Mutational analysis of a minibinder against SdhE

The target is the FAD assembly factor SdhE from Paracoccaceae, possibly one domain of it.

Target sequence: MRSWRRGTKEMDLILGPFSDTRLTALASDALDLYERLLDENDQDLYLWFSGQAASPPQYTDLISVIGTANH

Starting binder, 75 residues: SMSREEIEREIREVIEFLREKGFSKHAEALERMFEKALEEELSKEELEELLNNFRRFAEVIVRIKEKIEKAENNQ

Backbone model:
């Protein structure tokens, strides 16, 4: 689940409308994983986002969220 | 420390920045979150946390786009 701390009720209220999988990525744990994705090899990122190679499974949802944002 | 009005202004600026960068779908989603936060009358501190999360999100997706474009150009 999300690693919410103080204000978890408020974050649930704010994040609740984002129950579709793309928008739940705004939870703090998901943002940490997004930031780790930035450390991956640029060519690998290109292949994953273009669909030419399968990404590691932990990134699949995050790549979907980012890809749909930037047509 | 920032006033509530300053925090709200900064949130709107993050949303507009995303729109200008072509992330209209995500900008709309963040706008809905912000509107709901105002309707629920979240505290100044809660809005500040929202701003921080919006900034982190915006930075990540912009930087990912830049890295992909760089890699594409090296094809």
């Amino acid at each position: 689940m999300r690693s919410w701390r103080r204000g978890t009720k408020e974050m649930d209220l704010i994040l609740g409308p984002f129950s579709d999988t793309r928008l739940t990525a705004l939870a703090s744990d998901a943002l940490d994983l997004y930031e780790r994705l930035l450390d991956e090899n640029d060519q690998d990122l290109y292949l994953w986002f273009s669909g030419q190679a399968a990404s590691p499974p932990q990134y699949t949802d995050l790549i979907s969220v980012i890809g749909t944002a930037n047509h | 420390s920032m006033s509530r009005e300053e925090i709200e202004r900064e949130i709107r600026e993050v949303i507009e920045f995303l729109r200008e960068k072509g992330f209209s779908k995500h900008a709309e989603a963040l706008e809905r979150m912000f509107e709901k936060a105002l309707e629920e009358e979240l505290s100044k501190e809660e809005l500040e946390e929202l701003l921080n999360n919006f900034r982190r999100f915006a930075e990540v997706i912009v930087r990912i786009k830049e890295k992909i474009e760089k890699a594409e150009n090296n094809q």

All structures and effects on binding are computed, and none is measured experimentally.

The first design, V60→S in the binder's third helix, is predicted to be unfavorable for binding. V60 rests against target Y34 and L38, whereas the serine variant has no reliable placement on the target. A small polar side chain probably covers this hydrophobic patch poorly. The starting binder remains the parent, the best design so far and the basis for the next.

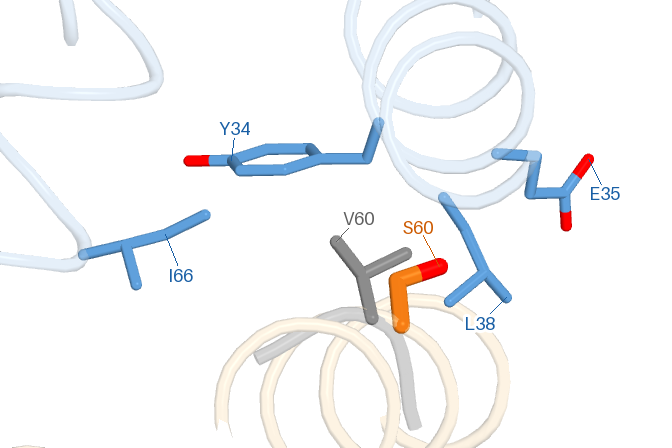
V60→S beside target Y34, E35, L38 and I66, with the old side chain gray, the new one orange and target residues blue. The close-ups each come from a single predicted structure, whose polar contacts are dashed; some don't hold up in repeat predictions, and the text doesn't count them.

The predicted effect of I61→A on binding, judged against the parent, is a reduction. I61, also in helix 3, only grazes target I66, yet with alanine the binding mode becomes uncertain. So marginal a contact does not explain the result, and the parent is unchanged.

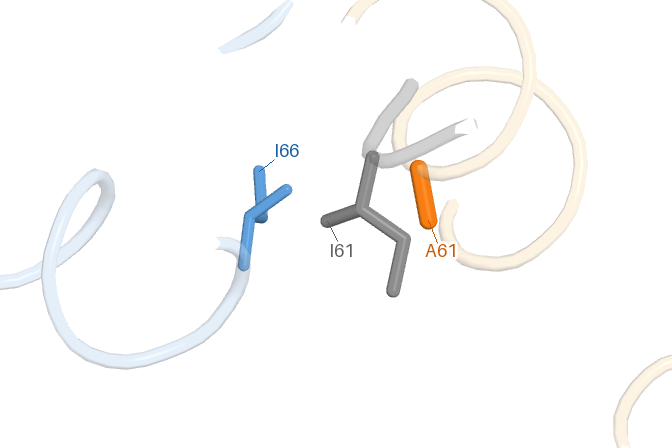
I61→A beside target I66.

Combining H26→L with I61→A gives a predicted improvement on the parent. H26, in helix 2, lies against target A69. In the new design the binder shifts, and L26 packs against target Y34 and V65, with a hydrogen bond between its backbone and that of V65. A61 makes no lasting contact. Binder F23, K25 and E49 now reach target I66, V65 and T24, respectively, while binder M33 leaves target L26, binder I64 leaves target I66, and binder R56 loses its salt bridge to target D32. Since I61→A alone is unfavorable, the gain appears to depend on the leucine, whose nonpolar side chain suits its new neighbors. Both mutations enter the parent.

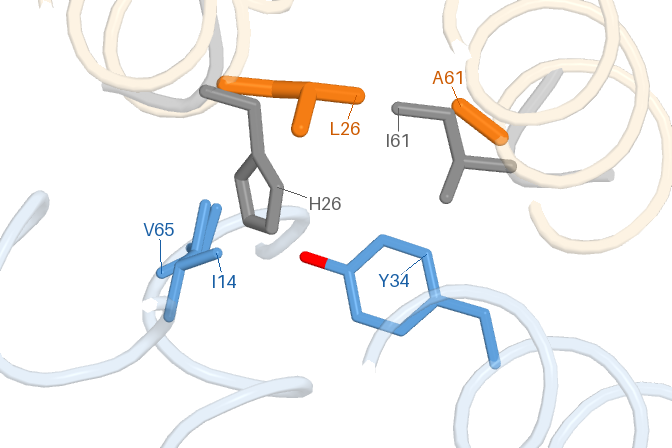
H26→L and I61→A with target I14, Y34 and V65, the old binder superposed on the new pose.

M33→Y, in helix 2, is computed to be unfavorable for binding. The methionine brushes target L23 and A27. Tyrosine packs against target L15, L23, L26 and A27 and forms a hydrogen bond to the A27 backbone. These richer contacts do not account for the decline, although accommodating a rigid, polar-tipped ring may carry a cost. M33 is kept.

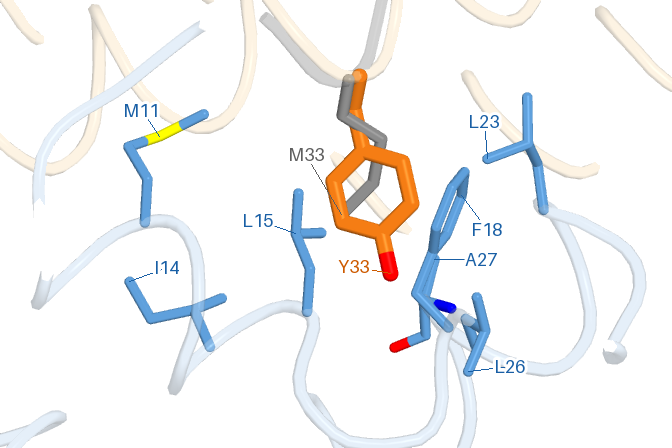
M33→Y among target M11, I14, L15, F18, L23, L26 and A27.

The modelled effect of F57→M, in helix 3, is an improvement in binding over the parent. Both side chains contact target A27, A30, L31 and Y34. With the partners unchanged, one possible reason is that flexible methionine follows this nonpolar helical surface better than a flat ring does. M57 is carried forward.

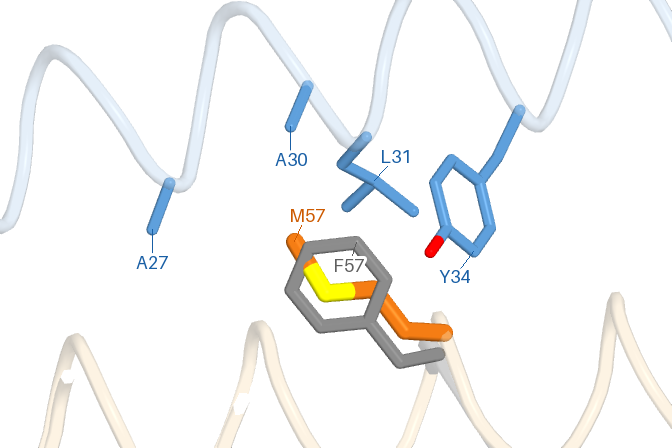
F57→M against target A27, A30, L31 and Y34.

L42→W, in the loop between helices 2 and 3, gives a large predicted regression from the parent. Leucine sits against target L23. Tryptophan keeps that contact and adds target T24, and binder K36 gains a contact with target F18. The added contacts leave the loss unexplained, but the indole may be too bulky for the loop to sit well. The mutation is dropped.

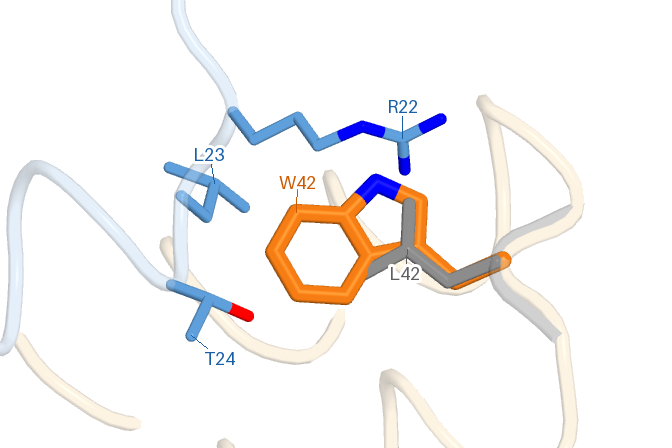
L42→W near target R22, L23 and T24, the old binder superposed on the new pose.

The pair A29→L and R56→S is predicted to be strongly unfavorable for binding. In the parent, A29 in helix 2 has no persistent target contact, while R56 in helix 3 lies along target L31 and forms a salt bridge with target E35. The double mutant yields no dependable complex. Serine cannot supply that charge pair, but this design does not separate the effects of the two mutations, and neither is retained.

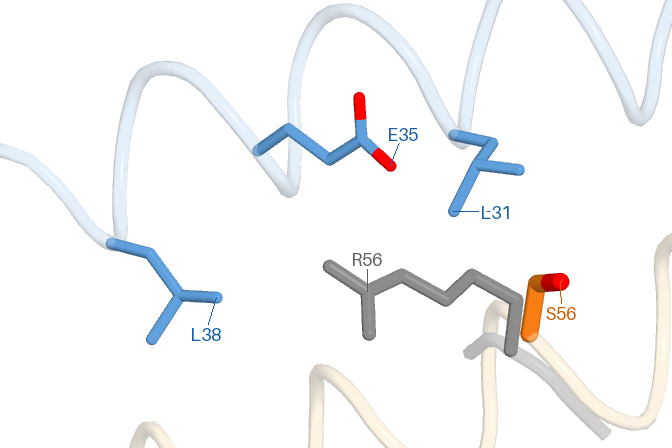
R56→S beside target L31, E35 and L38.

Judged against the parent, the expected effect of L26→F on binding is a reduction. Phenylalanine preserves the packing against target Y34 and V65 and the backbone hydrogen bond to V65, and binder E40 gains a contact with target L23. No lost interaction explains the result, so the smaller, branched leucine may simply fit better. Binder L26 stays.

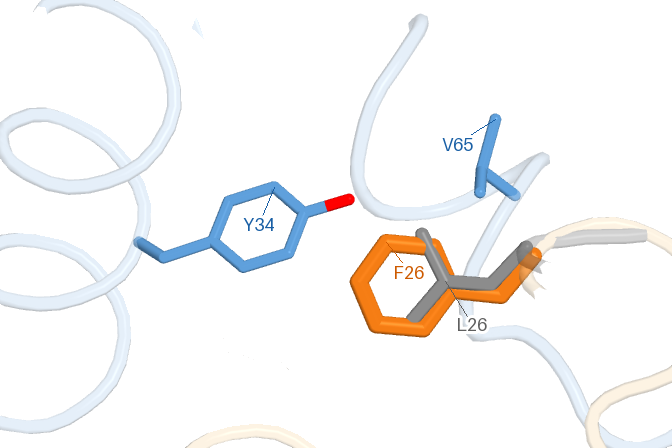
L26→F against target Y34 and V65.

R56→F gives a large computed regression from the parent. The variant cannot be placed on the target with confidence. A phenyl ring could in principle cover target L31 but cannot pair with target E35, which suggests that hydrophobic bulk is no substitute for the arginine's charge. R56 is retained.

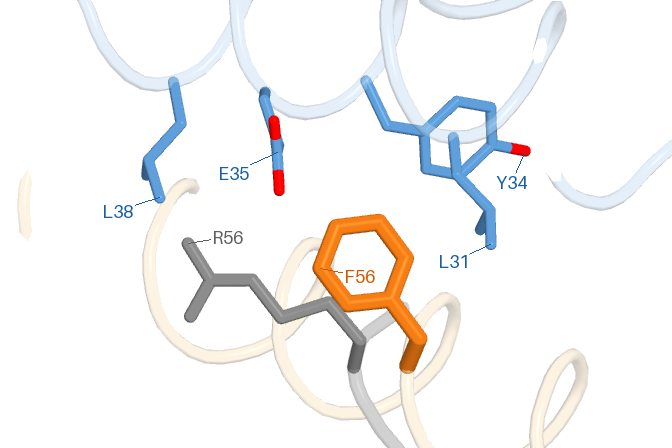
R56→F near target L31, Y34, E35 and L38.

L42→E is predicted to be strongly unfavorable for binding. The loop's contact through this residue with target L23 dwindles to a glancing one. A carboxylate is a poor partner for a leucine side chain and is probably costly to remove from water here. The parent keeps L42.

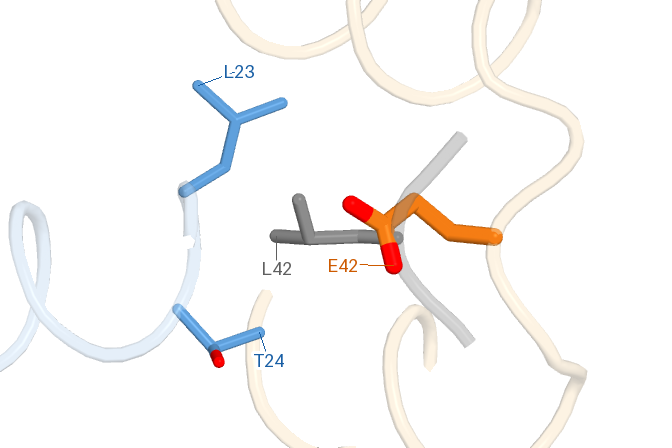
L42→E beside target L23 and T24.

The predicted effect of A71→V, near the end of helix 3, is an improvement in binding over the parent. Like alanine, valine contacts target D42 and Y46, and its extra methyl groups plausibly fill the space beside the tyrosine ring more fully. The gain comes although binder K67 loses contact with target L45 and binder Q75 loses its hydrogen bond to target Q43. V71 joins the parent.

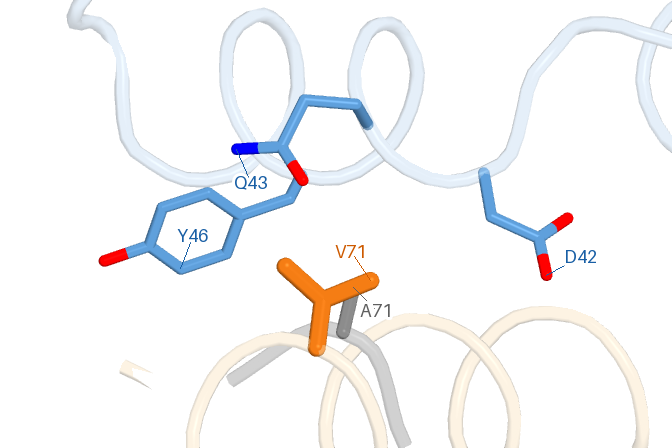
A71→V beside target D42, Q43 and Y46.

M33→Y, made on this updated parent, gives a predicted regression. Here methionine rests on target A27, whereas tyrosine contacts target M11, L23 and L26. Binder E46 loses its contact with target T24, and binder K67 its hydrogen bond to the backbone of target L38. Tyrosine thus fares worse in both backgrounds, perhaps because the ring disturbs how the binder sits, and M33 remains.

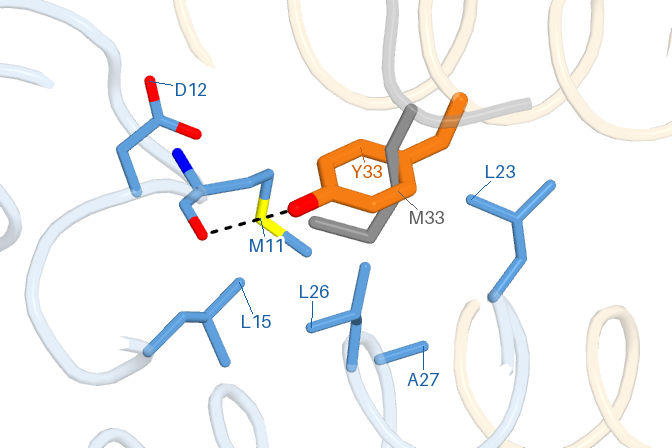
M33→Y among target M11, D12, L15, L23, L26 and A27.

L42→F is modelled as unfavorable for binding. In this parent, leucine touches target D20 and L23. Phenylalanine retains only L23, and binder E46 parts from target T24. Together with the tryptophan and glutamate variants, this suggests that the position suits a moderately sized aliphatic side chain, and L42 is kept.

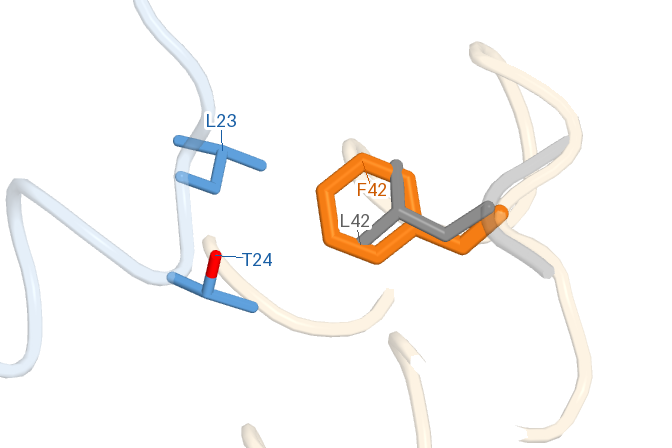
L42→F near target L23 and T24, the old binder superposed on the new pose.

The computed effect of A37→D, in helix 2, is a reduction in binding relative to the parent. Alanine only skims target L23, while aspartate presses against it. Binder E46 gains a salt bridge to target R22, but binder M33 and L42 lose their contacts with target A27 and L23, respectively. A charge beside this hydrophobic patch apparently costs more than the salt bridge returns. The mutation is not adopted.

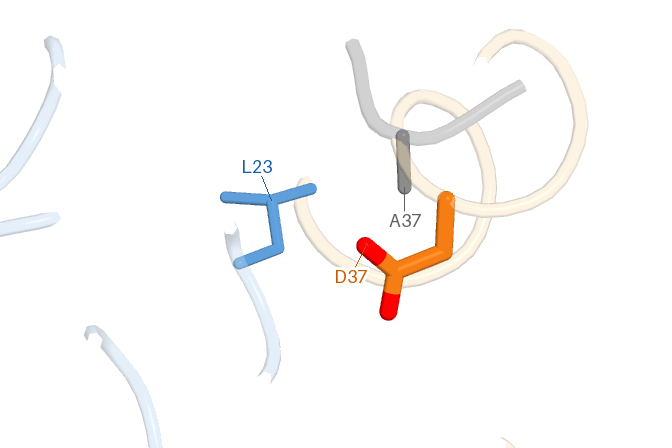
A37→D beside target L23.

N53→I, in helix 3, gives a predicted improvement on the parent. Asparagine contacts target A27 and L31, and isoleucine covers these along with target S28. Binder V71 also reaches target Q43, while binder E46 and M57 lose contact with target T24 and A27, respectively. A hydrocarbon side chain likely matches this largely nonpolar surface better than an amide does. I53 is carried forward.

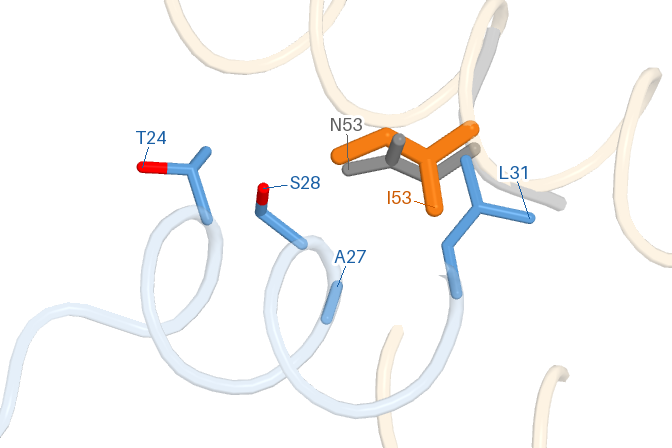
N53→I with target T24, A27, S28 and L31.

R56→Q is predicted to be unfavorable for binding. Glutamine still lies against target L31 but loses both the packing and the salt bridge with target E35. Because a long, neutral side chain falls short, the arginine's charge and reach probably matter, consistent with the other variants at this position. R56 stays.

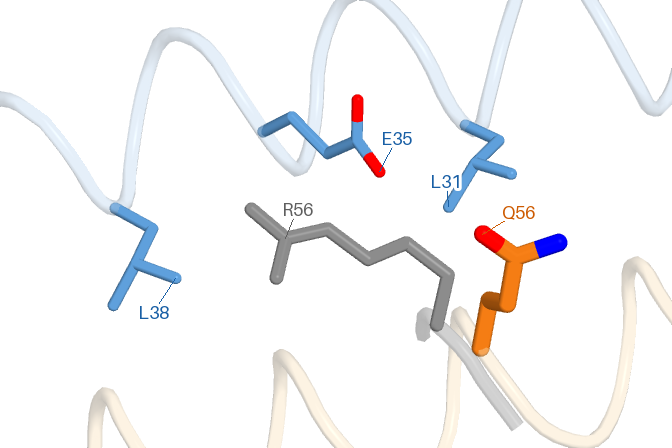
R56→Q beside target L31, E35 and L38.

The best design overall carries H26→L, N53→I, F57→M, I61→A and A71→V. It is predicted to bind far better than the starting binder, and its interface is modelled with confidence.

Final sequence: SMSREEIEREIREVIEFLREKGFSKLAEALERMFEKALEEELSKEELEELLNIFRRMAEVAVRIKEKIEKVENNQ

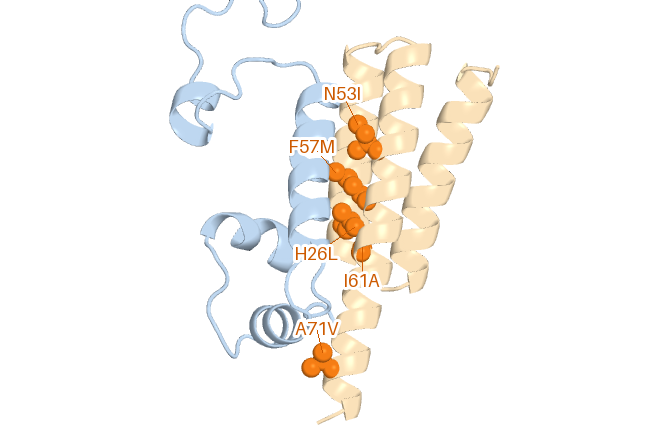
The final complex, with the target pale blue, the binder pale orange and side chains that differ from the start as orange spheres.

The predictions favor a binder whose third helix lays a nonpolar stripe along the target. Binder I53 and M57 cover the target surface from A27 to Y34, V60 and I64 continue across target Y34, L37, L38 and F49, and I68 and V71 meet target Y46. Positive residues flank this stripe, with binder R56 paired to target E35 and binder K67 to target D42, although only the former is probed by mutation. Outside that helix, the favored binder residues are leucine at 26 against target Y34 and V65, and methionine at 33 and leucine at 42 near target L23. Alanine at 61 is supported only alongside leucine at 26.

The predictions disfavor aromatic replacements at binder positions 26, 33, 42 and 56, and prefer methionine to phenylalanine at 57. They also argue against acidic residues at 37 and 42, serine at 60, and loss of the positive charge at 56. On this target they reward well-fitted aliphatic side chains over larger ones that merely touch more residues.